# Side chains at the interface of a minibinder and a YopX family protein

The target is a YopX family protein from Bacillales: MREIKFKGKAMMTNAELDSMHFIHDNGWFVGNLIQNGNKPWIAGDIVESDPEYIVHDFWVRVNEKSIGQFTGLKDIEQFDKPKELYTGDIVSMHQFLFDGEEVENEIVGVLDYDEEVAAVCLTKMNNKQIQRYMGYGSDENGFKQEKIPVCMFYGLHECSWTYLGNIYENPELLEGESHV

The starting design is a 63-residue minibinder: GPRRVTRAEAAEIIAAKEEEAAGGLDFSVRAVQPPPDADPDDQWLRVTLGDDNFFYVVMAADD

Computed backbone of the complex, before any changes:
Amino acid sequence: MREIKFKGKAMMTNAELDSMHFIHDNGWFVGNLIQNGNKPWIAGDIVESDPEYIVHDFWVRVNEKSIGQFTGLKDIEQFDKPKELYTGDIVSMHQFLFDGEEVENEIVGVLDYDEEVAAVCLTKMNNKQIQRYMGYGSDENGFKQEKIPVCMFYGLHECSWTYLGNIYENPELLEGESHV
Amino acid sequence: GPRRVTRAEAAEIIAAKEEEAAGGLDFSVRAVQPPPDADPDDQWLRVTLGDDNFFYVVMAADD
Repeated sequence: MREIKFKGKAMMTNAELDSMHFIHDNGWFVGNLIQNGNKPWIAGDIVESDPEYIVHDFWVRVNEKSIGQFTGLKDIEQFDKPKELYTGDIVSMHQFLFDGEEVENEIVGVLDYDEEVAAVCLTKMNNKQIQRYMGYGSDENGFKQEKIPVCMFYGLHECSWTYLGNIYENPELLEGESHV
Repeated sequence: GPRRVTRAEAAEIIAAKEEEAAGGLDFSVRAVQPPPDADPDDQWLRVTLGDDNFFYVVMAADD
């Protein structure tokens, strides 16, 4: 069962967070999302409780546009510990297939929840990569695939996921080639 | 209740108190949930300086 948790970038700067003794990952926090009057917060676990107040491990205001939900997917290869992947993350999906010869599939895109299919999808995919994956050769703009539910990749073969960045801090990662 | 300060003022207060505690007092800063009657958008910090000696620093989230 997928853990329900969110990440967000704090409104405070890293220097401010350090000065206030918050432990953070380059300004990012993972925890419980509290949407209060369209002013979102991420809060850690309760660590102290008494009749007058409740102390959380942390309780920080985050930028609304930075919020991502944990997808259940992990990058297990780049880091000492598996890196958990969230909506808004820019990732590479990678598969090795054997079909008379070794074939490598790689698609760079953004993990996002799509309401139409009610699923986490790979979106904003590199156009050449998705066209190759779908089996279209020389049709440069005749077919566009805007989203693929991540479960569809697993229906073919096991996948690996590589974290590249996130759309909030690293939008330039989508600029090099055409993305859909 | 406590006076609301800017983030810069809060950082100054905390730094001054941490320096004051360098002489051997326990020092900590913890985020706390705002009280029920407080503005829910404010960031509340409990600053502890020595045993059972604490005060609150309150910042508007949007300063």

The site on the target includes helical E16, S19 and M20, with loop residues M11, M12, H21 and F22. Its strands contribute N36, K39, W41, E48 and much of the stretch from Y53 to R61. The binder meets this surface with its first helix, three strands and adjoining loops. All structures and outcomes here are computed, and none has been tested by experiment.

Each trial is compared with the working design, the best one up to that point. Substitutions always refer to the binder.

## Trial 1: R30K

What happens when arginine becomes lysine in the binder's first strand?

Prediction: The substitution is predicted to be tolerated, ranking about the same. K30 lies against target V55 just as R30 does. Both offer a long aliphatic stem and a positive tip, which may make them interchangeable here. The working design stays as it is.

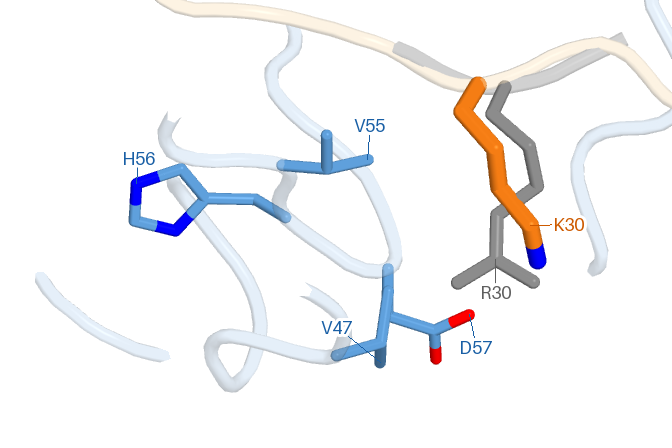
R30K near target V55, H56 and D57, with the old side chain in gray, the new one in orange and target residues in blue. Only one of the repeated predictions is pictured each time, with dashes for its possible hydrogen bonds; the text goes by what most predictions agree on, which may be fewer bonds.

## Trial 2: D41I

How does isoleucine fare in place of a loop aspartate?

Prediction: The variant ranks worse. Binder D41 touches target K39 and forms a salt bridge with it, whereas I41 cannot be placed reliably. Losing the charge partner for that lysine is a plausible cause, and D41 is kept.

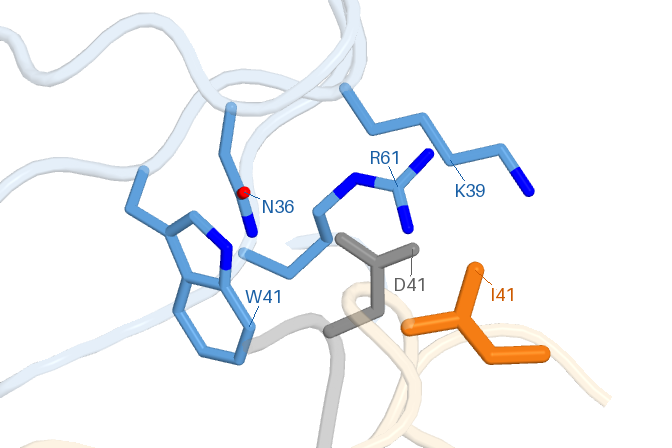
D41I with target N36, K39, W41 and R61.

## Trial 3: R30K, A31S and F54H

What follows from combining two substitutions in the first strand with one in the third?

Prediction: The effect is positive, and all three enter the working design. K30 keeps the contact with target V55. Binder A31 sits against target F22, F58 and W59; S31 stays against F22 and W59 and adds a hydrogen bond to the W59 backbone. Binder F54 only grazes target Y53, and H54 has no consistent partner.

The new hydrogen bond is an attractive explanation, since serine supplies a hydroxyl with little added bulk. However, R30K alone changes little and the other two are not separated, so no single substitution earns the credit.

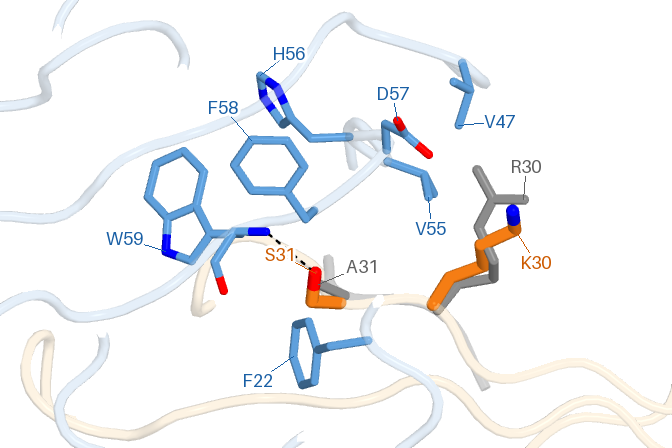
A31S and R30K near target F22, V55, D57, F58 and W59.

## Trial 4: A11R

What does a long, charged side chain do at position 11 of the helix?

Prediction: A11R is predicted to be harmful and is not kept. The alanine just brushes target S19 and M20, while arginine reaches E16, S19 and M20 and hydrogen-bonds to S19. Elsewhere, binder A61 loses contact with target W41. Accommodating the arginine may shift the binder, so extra local contacts need not improve the whole interface.

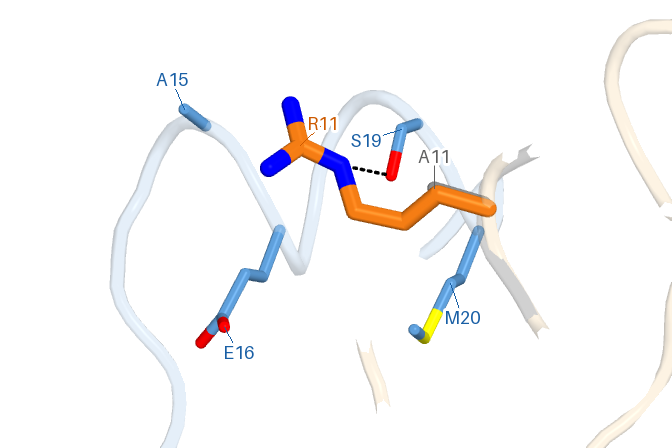
A11R beside target A15, E16, S19 and M20.

## Trial 5: V57L

Does exchanging valine for leucine in the third strand matter?

Prediction: The variant is expected to be a stronger binder and becomes the working design. Neither side chain has a steady contact with the target. Elsewhere, binder S31 and Q33 gain backbone-to-backbone hydrogen bonds with target H56 and I54, respectively, and binder P40 meets target N36. Binder S31 loses target F22, and binder V32 loses target V55. Leucine may act indirectly, adjusting how the first strand lines up with the target.

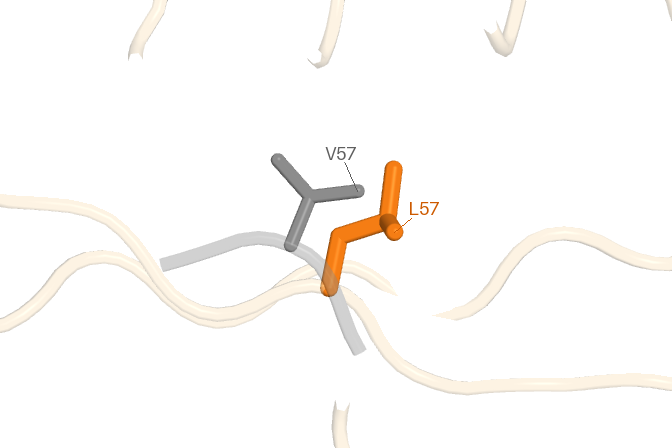
V57L, with no target residue near enough to be drawn.

## Trial 6: P36K

What if a loop proline becomes lysine?

Prediction: P36K ranks better and is carried forward. Position 36 has no lasting target contact before or after, although binder R7 gains contact with target E16. Removing proline frees the backbone and lysine suits an exposed position, but the contacts do not establish why the design improves.

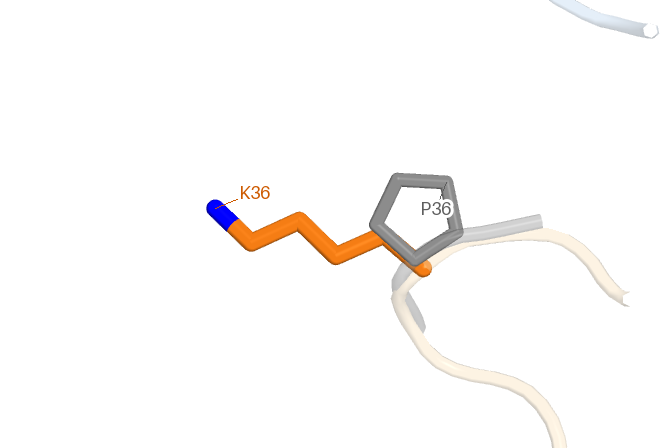
P36K, with no target residue within drawing range.

## Trial 7: S31E, L45Q and Y56W

How does the design respond to one substitution in each strand?

Prediction: The combination is predicted to be severely damaging and is dropped. In the working design, S31 touches target F58 and W59 and hydrogen-bonds to the backbones of H56 and W59. Binder L45 rests on target M20 and F22, and binder Y56 on target Y53. None of the replacements has a dependable position. Charged or polar groups may suit these hydrophobic surfaces poorly, and tryptophan adds bulk, but the blame cannot be divided.

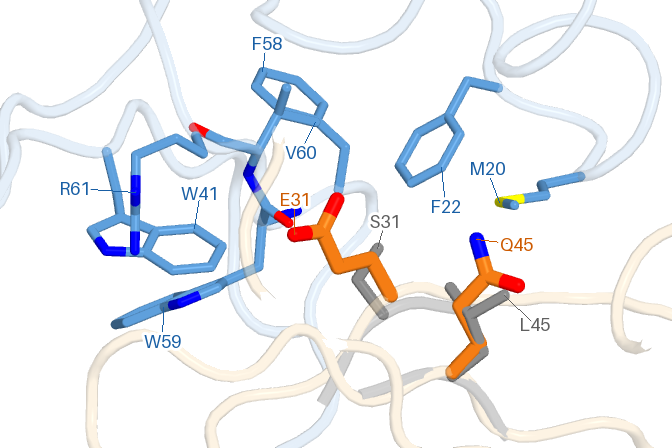
S31E and L45Q, with the variant laid onto the earlier design's pose, near target M20, F22, F58 and W59.

## Trial 8: D42Y

What comes of replacing aspartate with tyrosine in the second strand?

Prediction: The effect is negative, so D42 stays. Both residues make only glancing contact with target W41. Binder V32 regains target V55, and binder D41 recovers its salt bridge to target K39, which the working design lacks at this stage. These gains leave the decline unexplained.

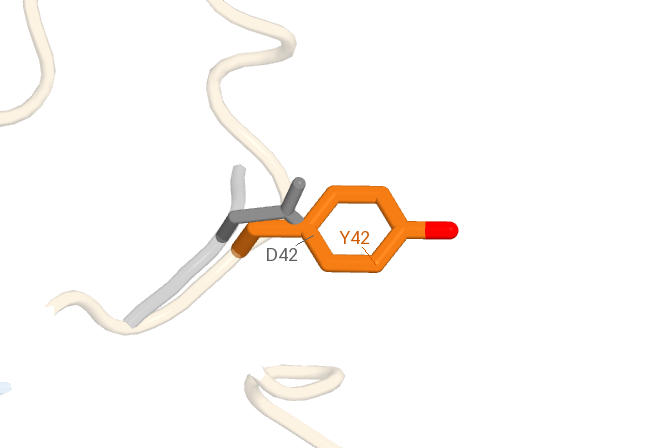
D42Y, with no target residue close enough to appear.

## Trial 9: S31I

How does isoleucine compare with serine at position 31?

Prediction: The variant ranks far worse and is set aside. Serine fits against target F58 and W59 while hydrogen-bonding to the H56 and W59 backbones; isoleucine has no reliable placement. Alanine also fits here without a hydroxyl, so branched bulk is a likelier problem than the missing hydroxyl alone. An aromatic neighbourhood does not guarantee room for a larger hydrophobic residue.

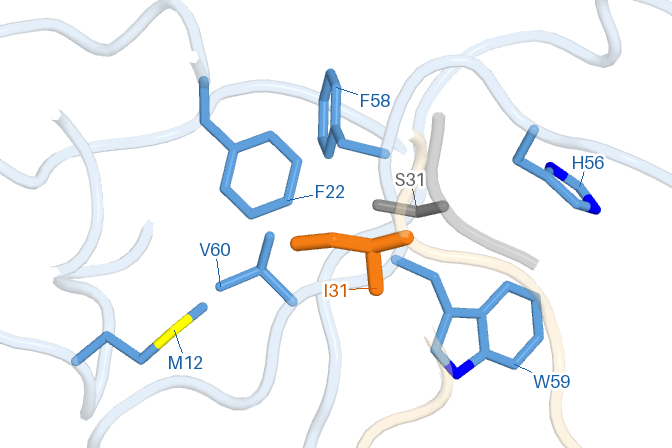
S31I among target M12, F22, H56, F58, W59 and V60.

## Trial 10: R7E

What is the effect of reversing the charge at helix position 7?

Prediction: A much weaker binder is expected, and R7 is retained. Arginine lies along target M12, E16 and M20 and forms a salt bridge with E16. Glutamate keeps only the M20 contact and brings a negative charge close to E16, probably turning attraction into repulsion. The salt bridge between binder D62 and target R61 also disappears.

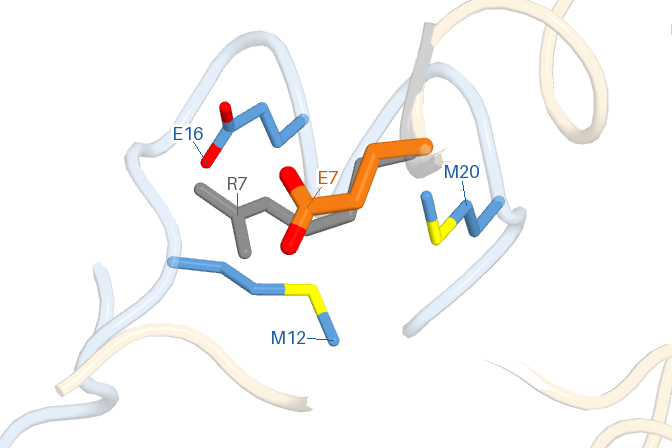
R7E facing target M12, E16 and M20.

## Trial 11: I14T, P34V and R46A

What happens when the helix, a loop and the second strand change together?

Prediction: The effect is strongly negative, and none of the three is kept. Binder I14 covers target M20, binder P34 lies against target W59, and binder R46 touches target V55 and forms a salt bridge with E48. The new residues cannot be positioned with confidence. Threonine offers less hydrophobic surface, valine lacks proline's rigid ring and alanine has no charge. Any of these losses could contribute.

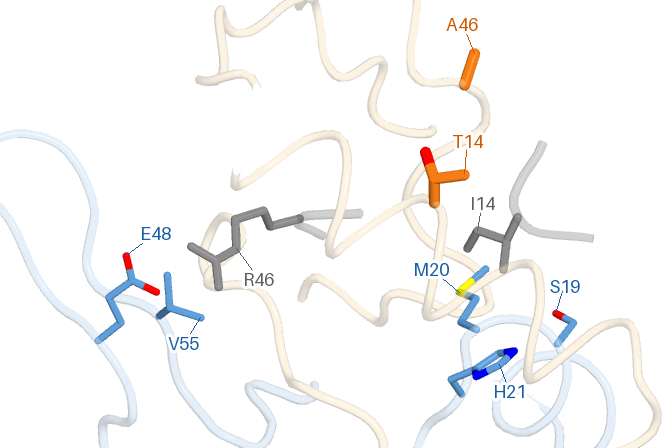
R46A and I14T, with the variant laid onto the earlier design's pose, near target M20, H21, E48 and V55.

## Trial 12: A10V

What does a modest increase in size do at helix position 10?

Prediction: A10V is predicted to be very harmful and is discarded. Alanine only skims target M20, whereas valine makes fuller contact, and binder V29 also reaches M20. However, binder R7 loses its packing against target M12, E16 and M20. Valine may crowd out this neighbour, and its branched side chain is also less suited to a helix.

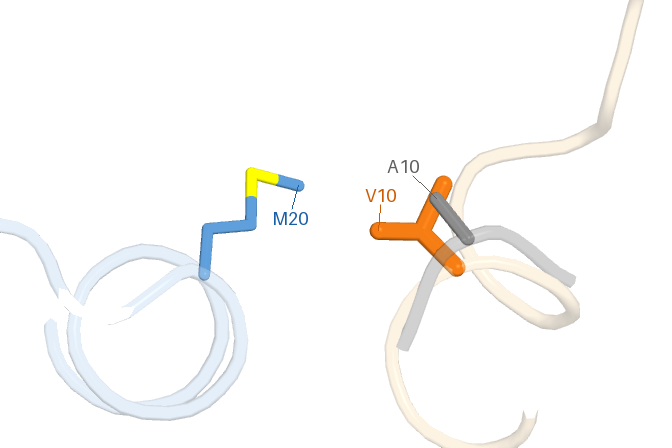
A10V next to target M20.

## Trial 13: Q33W

How does tryptophan fare in place of the glutamine just after the first strand?

Prediction: Q33W ranks far worse, so glutamine remains. Q33 touches target I54 and W59 and pairs with the I54 backbone. W33 keeps that hydrogen bond and the W59 contact, but trades packing against I54 for target I34. Binder D41 also regains its salt bridge to target K39. The large ring may fit awkwardly, though these contacts do not account for so large a decline.

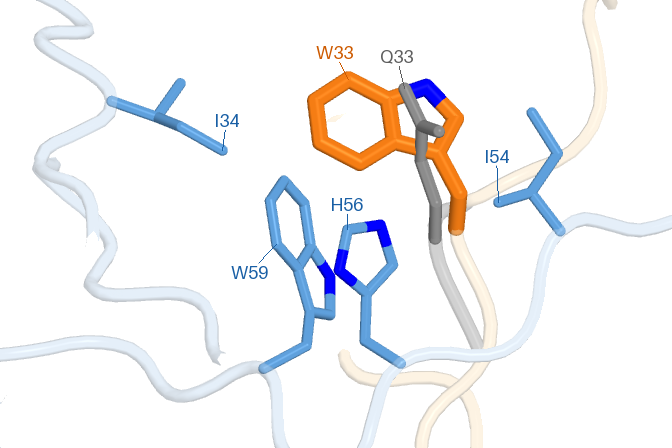
Q33W with target I34, I54, H56 and W59.

## Trial 14: A10R

What if position 10 takes a long, flexible arginine?

Prediction: The substitution is predicted to be highly damaging and is left out. The light touch of alanine on target M20 gives way to an arginine whose position is uncertain. Valine and arginine differ greatly in chemistry, yet both are larger than alanine and both fare badly, suggesting that space is limited here.

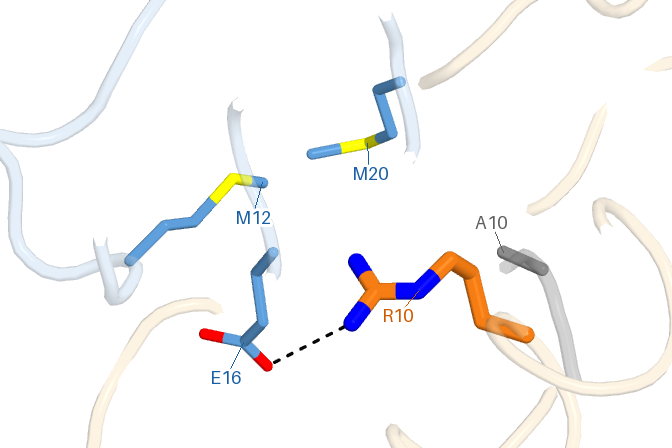
A10R near target M12, E16 and M20.

## Trial 15: M59E

What follows when methionine becomes glutamate in the third strand?

Prediction: The variant is expected to bind much more weakly, and M59 is kept. Methionine rests against target M20, while glutamate finds no steady partner. Binder P35, L45 and R46 also lose contact with target Y53, F22 and V55, respectively. Binder P40 gains a backbone hydrogen bond to target W41 and binder D41 pairs with target K39, without rescuing the design. A carboxylate probably suits the hydrophobic surface around M20 poorly.

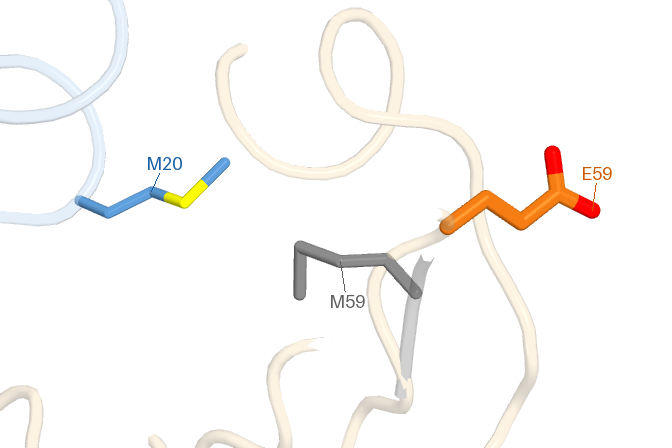
M59E beside target M20.

## Trial 16: F55L

Does replacing phenylalanine with leucine in the third strand make a difference?

Prediction: F55L is predicted to be advantageous and joins the working design. Neither residue consistently touches the target. Binder D41 regains its contact and salt bridge with target K39, but that also happens in variants that rank worse, so it is not a sufficient explanation. An indirect effect through the binder's own packing is possible.

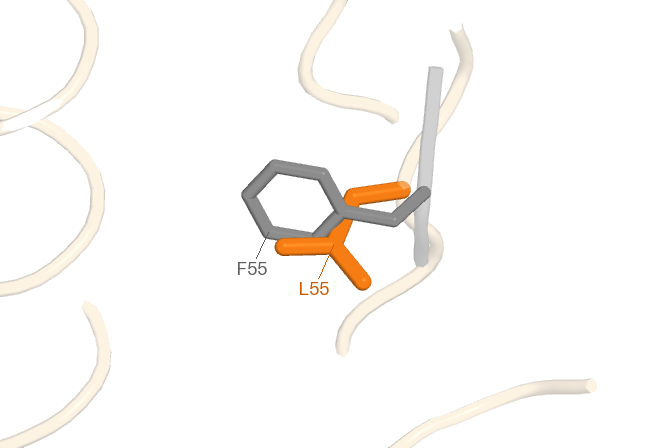
F55L, with no target residue close enough to be shown.

## Trial 17: R7N

How does a neutral, polar residue perform at position 7?

Prediction: R7N ranks far worse and is not adopted. Asparagine touches and hydrogen-bonds to target E16, but lacks arginine's salt bridge and its contacts with target M12 and M20. Binder D62 also loses target M11. Together with R7E, this suggests that avoiding repulsion is not enough: positive charge, reach or both matter.

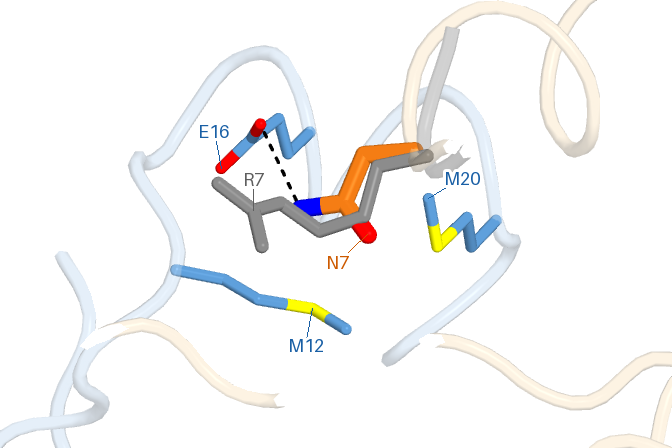
R7N with target M12, E16 and M20.

## The resulting design

The best design overall is the one from trial 16: GPRRVTRAEAAEIIAAKEEEAAGGLDFSVKSVQPPKDADPDDQWLRVTLGDDNHLYLVMAADD

It carries R30K, A31S, P36K, F54H, F55L and V57L, ranks far better than the start and has a confidently predicted interface.

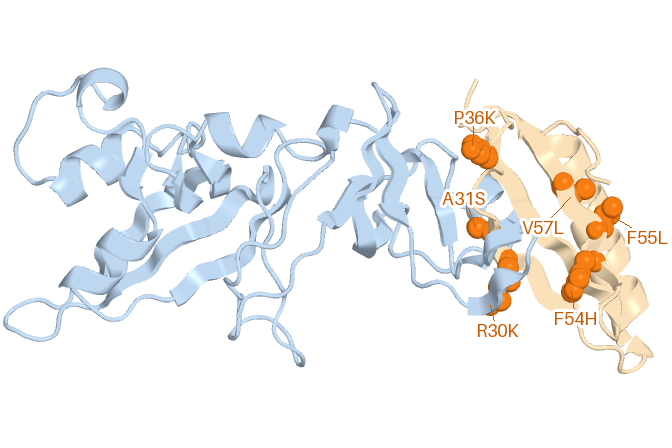
The whole final complex, with the target in pale blue, the binder in pale orange and side chains that differ from the start as orange spheres.

## What this target wants from a binder

The predictions favor a long, positive side chain at binder position 7, pairing with target E16 and lying along M12 and M20. Hydrophobic I14, L45 and M59 of the binder surround target M20, though only M59 is tested alone. Nearby positions 10 and 11 do best as alanine.

Along the target's I54 to W59 stretch, the predictions favor backbone pairing through binder positions 31 and 33, with a small residue at 31 and glutamine over tryptophan at 33. Aspartate is preferred to isoleucine at 41, opposite target K39. The final model also pairs binder K30, R46 and D62 with target D57, E48 and R61, respectively, although the value of each salt bridge is not isolated. Away from direct contact, lysine at 36 and leucine at 55 and 57 are favored.

The predictions argue against a negative or short side chain at 7, added bulk at 10, 11, 31, 33 or 42, and an acidic residue at 59 beside target M20.